The target is a putative bacterial thioredoxin.

Target sequence: MRSGQGEGDHGGRLDAAELGARLGERATLVQFSSAFCQPCRATRRVLADVARMVDGVAHVEIDAEARLDLVRRLDVVRTPTVLVLDAAGRIVRRAAGQPRTADVIAALGAAV

Starting antibody Fv (each chain numbered sequentially; H: heavy, L: light, target residues unprefixed): VH: QVQLVQSGAEVKKPGASVKVSCKASGYTFTNSYMHWVRQAPGQGLEWMGYIFPVNGETKYNEKFKGKATMTSDTSASTAYMELSSLRSDDTAVYYCARPLNPSSGDFGYWGQGTTVTVSS VL: DIVMTQSPSTLSASVGDRVTITCKASQSGDLYVAWYQQKPGKAPKLLISDNTILQSGVPSRFSGSGSGTEFTLTISSLQPDDFATYFCQQNSYLPITFGQGTKLEIK

This is the structural model for those sequences.
């Protein structure tokens, strides 16, 4: 996961209406994906597993071509891209590419 | 709630065409692919292709290229599949299906099916 | 095309039995397999996604497993509502392909 400042408006914010899904009570893992993208499928498995292990964490997958509005606003340049949101929907971490489980868990520490 | 409601059963003669509709509700129609699946009587399931309503992109199973044409009307939240030059072996139930996740092929949502019968 | 071959084609079983349906892929790869239940006159219902992920509202007696070329659906204690036809599906590569189906019948 890329180290971010976790303060200010550097990464932006997402709410349930923009996501099309409810935010997690403690954190939300947002995944941008392309159709039939093998690293995206592998990333889905990692994030789903983490969301099952950690109470209050939601996992939301967004098709990048379906949501070019979000892709442009959030500067998503490749898929998969993972955003970690805190309970308020602020982006506290992001990473491009398929993450390892340990990296996702570490990044959740910044949100919870 | 996601719902996919298809048009009613059709009886056609060989050589005719048919257009099946699939009206979507309960989600943003352009956020997901719409797939079509065929099931001939007493047979298994056969993937026919998809349309991506946001831009109209289609992919077809090679078996159905030239037979099936998939379109959509985003203002009506409706997908269509037209079958041309119908033959008796086109008799089947045709389903529209939406993936559970936007970019996968795990069909979490299905229309009720449209029976197309082709007989002389 | 990746051919998905299910076995058995028909399975007779009694309520309470543990049943296993196997689906074999014609090619190796990083395959993601879904399982569907279909009752006569109804659309298929997704039970399992991504090999092992149980869908919301599906009883916990259903489980999926497998990797490589061999995938299984298990019903740990068969109930009357489980008599249906079951299909596996790979959806990692186009064209998406289904197994030919397994009809589960009451013994």

All structures and binding outcomes here are computational predictions, and none has been measured.

The first step is L:I96M in CDR-L3, where the isoleucine rests against the target's F36. The swap likely leaves complex formation unaffected, so the starting design remains the current lead. Methionine lies against the same ring, suggesting that either hydrophobic side chain serves here.

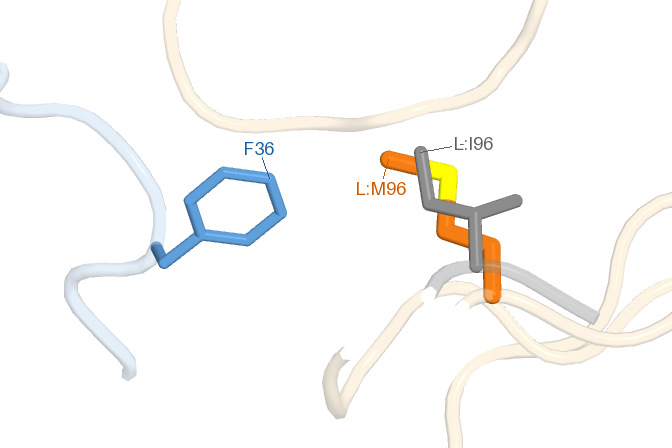
L:I96M beside F36, with the old side chain in gray, the new one in orange and target residues in blue. The close-ups each come from a single predicted structure, whose polar contacts are dashed; only those that persist from model to model count as bonds in the text.

Next is H:N101G + L:L94F. The CDR-H3 asparagine sits against R44, and the CDR-L3 leucine against F36. Carrying both swaps, the binder is probably weaker than the current lead. No reliable bound arrangement emerges. Glycine may loosen its loop, or phenylalanine may crowd F36, but the effects cannot be separated.

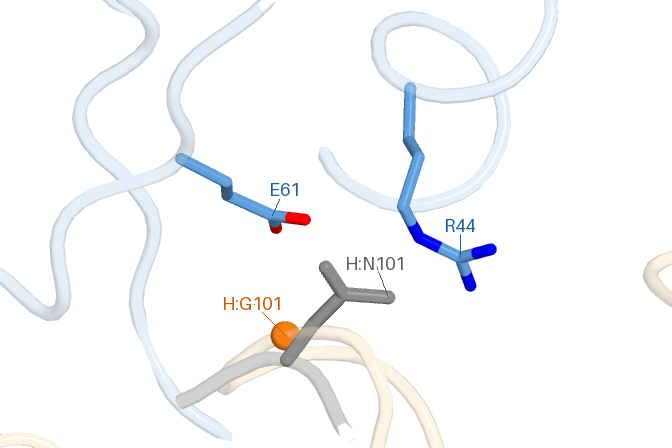
H:N101G with target residues R44 and E61.

L:D30Y replaces a CDR-L1 aspartate that only grazes Q38. This variant is predicted to bind worse and is set aside. Its placement on the target is uncertain, and the faint original contact does not explain the loss.

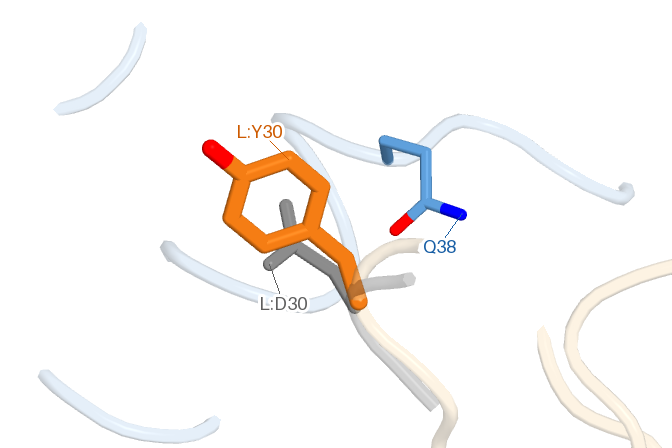
L:D30Y beside the target's Q38.

H:N31Y changes a CDR-H1 asparagine at the fringe of D63, A66 and R67. The computed call is better, and the variant becomes the current lead. Tyrosine lies against R67 in a target loop, probably because its broad ring spans a gap that the shorter asparagine leaves open.

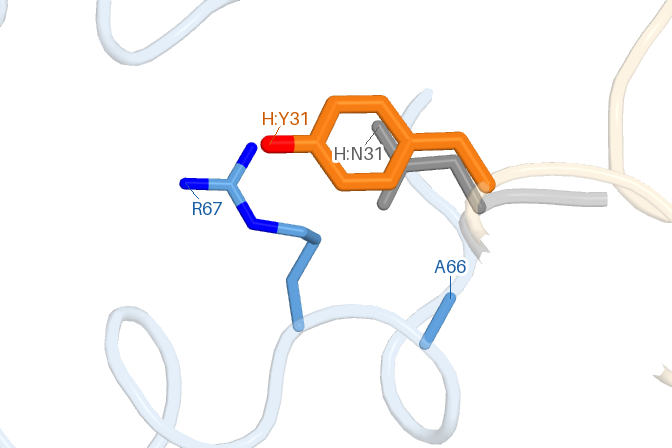
H:N31Y with target residues A66 and R67.

In the same CDR, H:Y33R replaces a tyrosine resting on A35. The modelled hold on the target is far tighter, and the swap joins H:N31Y in the current lead. Arginine forms salt bridges with D63 and E65, so the likely gain comes from giving this acidic patch a positive partner. Elsewhere, L:Y32 settles against Q38 and L:I53 against R45, while L:D50 loses a backbone hydrogen bond to R45.

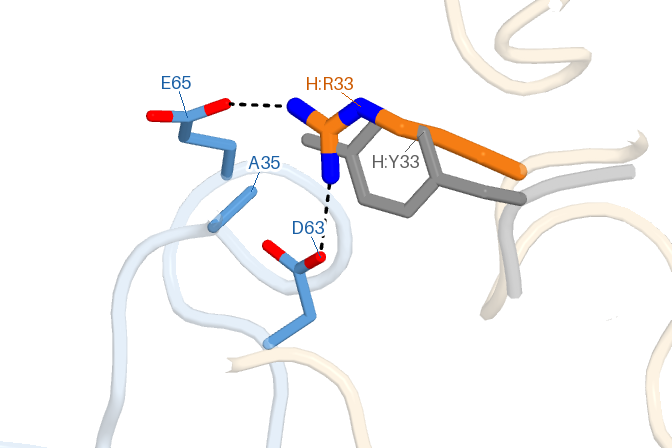
H:Y33R among target residues A35, D63 and E65.

L:D50W changes the CDR-L2 aspartate that forms salt bridges with R41 and R44 on a target helix. Compared with the current lead, the variant shows a predicted loss of affinity. Tryptophan leans on R45 but cannot replace the charge pairing, which is the probable cost. The surrounding interface also shifts: H:Y50 meets F36, H:S103 moves its hydrogen bond from E61 to D63, and the H:D106 bridge to R41 and the L:Y32 contact with Q38 disappear.

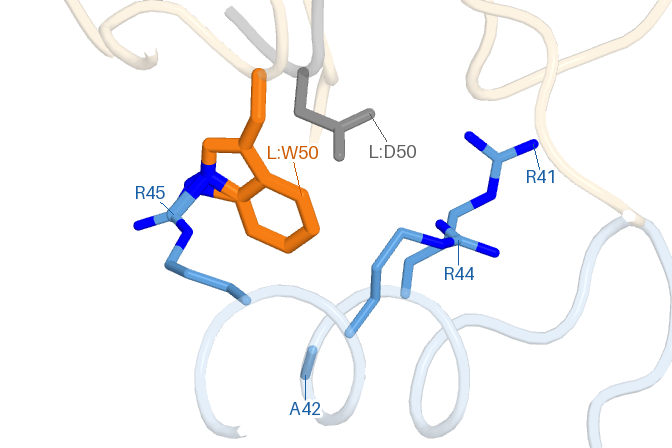
L:D50W with target residues R41, A42, R44 and R45.

H:P102Y replaces a CDR-H3 proline lying along the target strand at E61, I62 and D63. The swap likely disfavors complex formation by a wide margin, so proline stays. Tyrosine only skims that strand and G20, while H:D106 loses its bridge to R41 and L:I96 leaves F36. Proline's compact ring probably both fits the surface and holds the loop in shape.

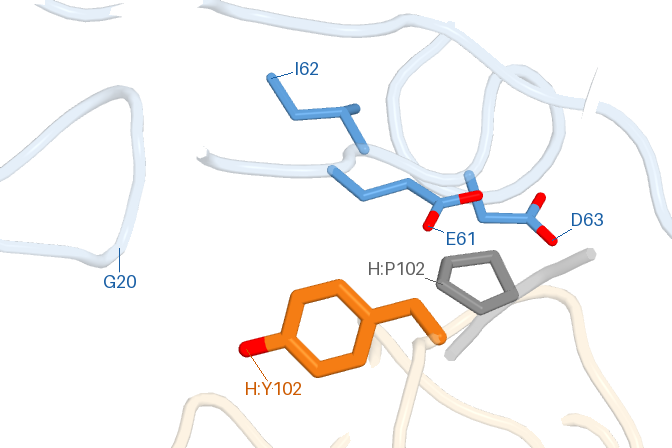
H:P102Y with target residues G20, E61, I62 and D63.

L:N91H alters a CDR-L3 asparagine that makes backbone and side-chain hydrogen bonds to R41. With histidine, the binder is probably no different in strength from the current lead, which stands. Histidine preserves that bonding, which may be why it is tolerated, even though H:D106 and L:D50 lose their salt bridges to R41.

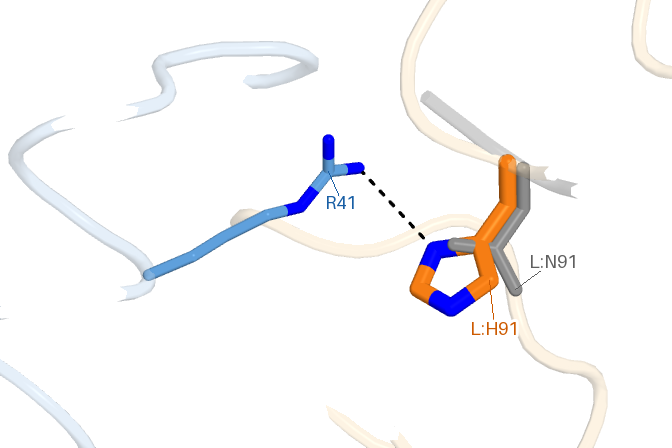
L:N91H beside the target's R41.

One position along, L:S92T changes a serine in marginal contact with F36, Q38 and R41. The variant is expected to bind about as well and is not retained. Threonine stays just as peripheral, so its extra methyl group apparently finds little to engage.

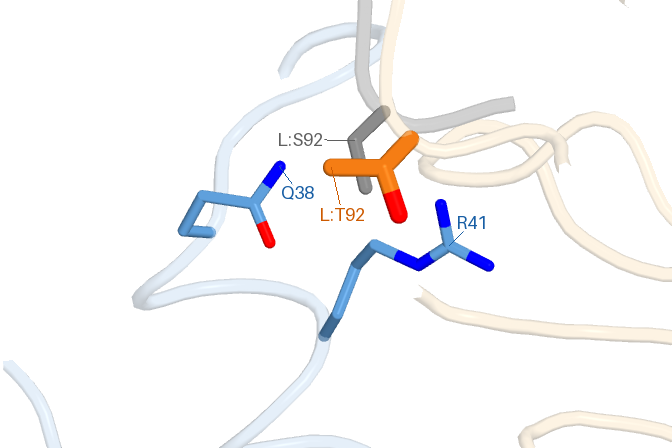
L:S92T with target residues Q38 and R41.

The next step is H:Y31L + H:S104E. The tyrosine rests on R67 and hydrogen-bonds to it, while the CDR-H3 serine only brushes R41 and R44. The prediction is no real difference, and neither swap is carried forward. Leucine has no stable contact, but glutamate lies against R41 and forms salt bridges with R41 and R44. Nearby, H:H35 and H:Y50 reach F36 and H:N55 bonds to the E65 backbone, while H:F52 slips off E65 and H:P102 off E61 and D63. Gains and losses may cancel, though neither swap is tested alone.

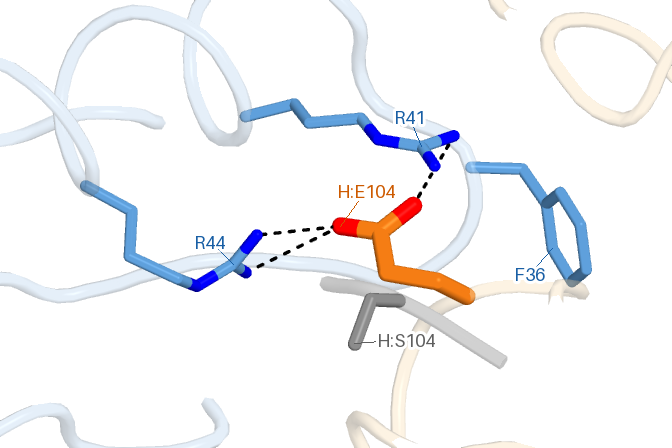
H:S104E with target residues F36, R41 and R44.

L:N91W returns to the asparagine that hydrogen-bonds to R41. The predicted hold is looser, and the current lead is unchanged. Tryptophan loses those bonds and scarcely reaches F36 and R44. The bridges from H:D106 to R41 and from L:D50 to R44 also go, and H:S103 shifts from E61 to S33 and D63. Since histidine is tolerated, the larger indole is plausibly too bulky to keep the bonding geometry.

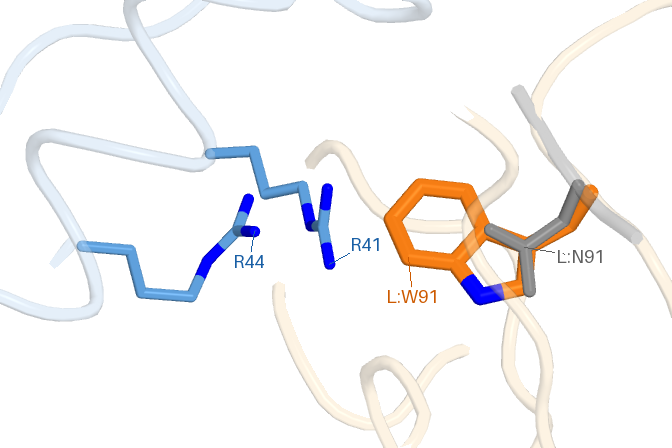
L:N91W with target residues R41 and R44.

L:N91S + L:I96L changes that same asparagine together with the isoleucine against F36. Relative to the current lead, the pair shows a computed gain in affinity, and both swaps are carried forward. Serine keeps the backbone and side-chain hydrogen bonds to R41, while leucine makes only glancing contact with F36. A smaller polar residue may seat R41 more comfortably, but the contacts do not clearly explain the gain, and neither swap can take sole credit.

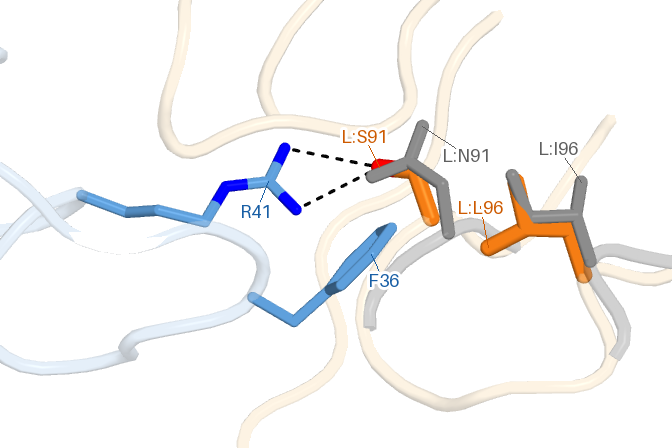
L:N91S + L:I96L with target residues F36 and R41.

In CDR-H2, H:Y50D + H:F52Y replaces a tyrosine at the edge of F36 and a phenylalanine lying over E65 and A66. The pair likely disfavors complex formation and is dropped. Aspartate finds no lasting partner. The new tyrosine covers D63, E65 and A66 and hydrogen-bonds to both acids, but H:R33 loses its bridge to D63. Competition for D63, or the added negative charge, may outweigh those bonds, even with H:E57 now clear of the like-charged E65 and L:D30 gaining a backbone hydrogen bond to Q38.

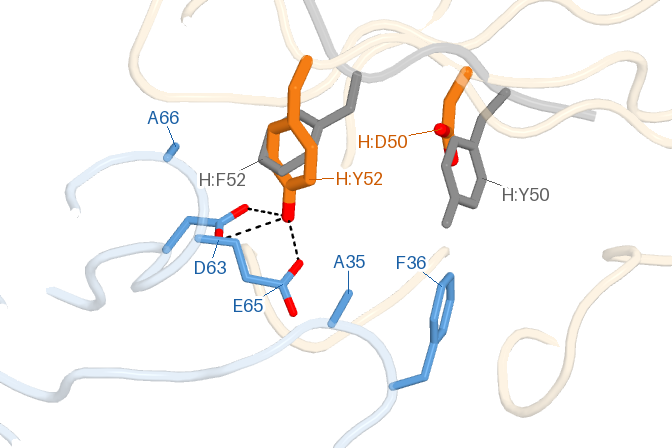
H:Y50D + H:F52Y with target residues A35, F36, D63, E65 and A66.

H:N101K changes the CDR-H3 asparagine that sits against R44. Carrying lysine, the binder is probably weaker than the current lead. The side chain still meets R44, so the likely penalty is a positive charge placed beside an arginine.

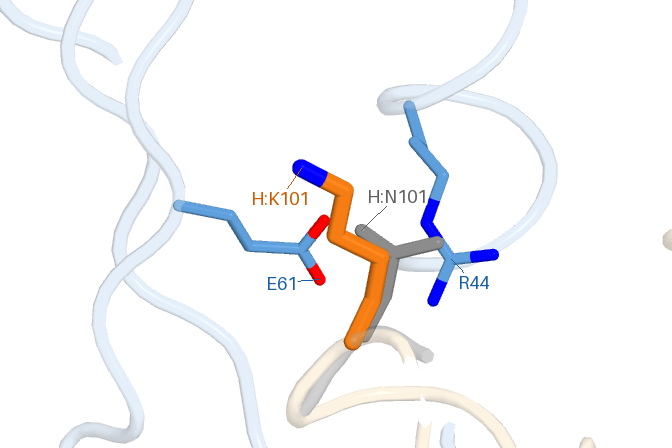
H:N101K with target residues R44 and E61.

H:N101D replaces the same asparagine against R44. This variant is predicted to bind about as well, and asparagine stays. Aspartate keeps the contact and adds a salt bridge to R44, but it also lies close to E61. Attraction and repulsion probably offset each other.

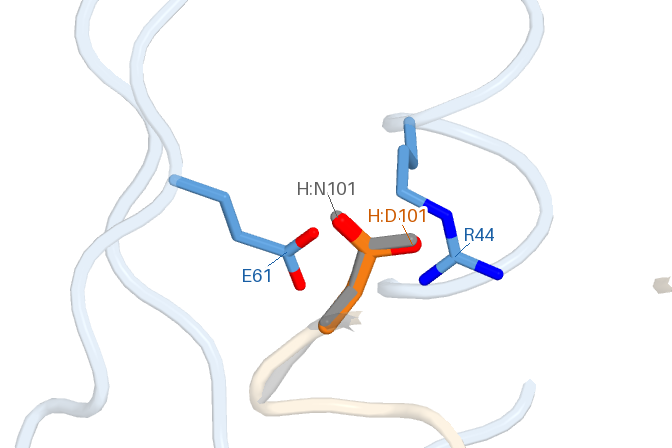
H:N101D with target residues R44 and E61.

H:Y31D + L:L94F changes the tyrosine that rests on and hydrogen-bonds to R67, along with the leucine against F36. The computed call is far worse than the current lead. Aspartate hardly reaches D63, A66 or R67, while phenylalanine still meets F36 and L:D30 gains a backbone hydrogen bond to Q38. Losing the ring on R67 and bringing an acid near D63 plausibly hurts. However, both variants containing L:L94F fare worse, so it may share the blame.

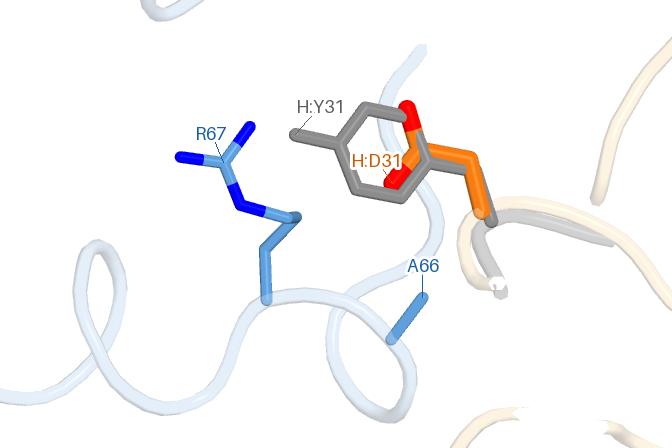
H:Y31D with target residues A66 and R67.

The best design overall carries H:N31Y + H:Y33R + L:N91S + L:I96L. It is predicted to bind far better than the start, with a confidently modelled interface.

Final sequence: VH: QVQLVQSGAEVKKPGASVKVSCKASGYTFTYSRMHWVRQAPGQGLEWMGYIFPVNGETKYNEKFKGKATMTSDTSASTAYMELSSLRSDDTAVYYCARPLNPSSGDFGYWGQGTTVTVSS VL: DIVMTQSPSTLSASVGDRVTITCKASQSGDLYVAWYQQKPGKAPKLLISDNTILQSGVPSRFSGSGSGTEFTLTISSLQPDDFATYFCQQSSYLPLTFGQGTKLEIK

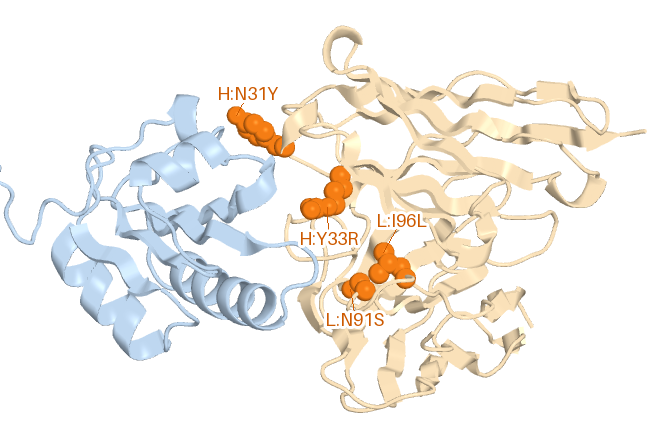
The final complex, with the target in pale blue, the binder in pale orange and side chains that differ from the start as orange spheres.

The predictions favor a binder that answers the target's oppositely charged patches. On the acidic side, they favor arginine at H:33 for D63 and E65, the largest gain in the series. Around it, tyrosine at H:31 engages R67, H:F52 covers E65 and A66, compact H:P102 follows the strand from E61 to D63, and H:S103 hydrogen-bonds to E61. On the basic helix, they favor aspartate at L:50 for R41 and R44, accompanied by H:D106, and a modestly sized hydrogen-bonding residue such as serine at L:91. Neutral asparagine suffices at H:101, between R44 and E61, and leucine at L:94 remains the best-supported partner for F36.

They disfavor bulky aromatics at L:50, L:91 and H:102, tyrosine at L:30, and positive charge at H:101. Extra hydrogen bonds or salt bridges bring no dependable gain in predicted binding when they displace existing contacts or put like charges side by side.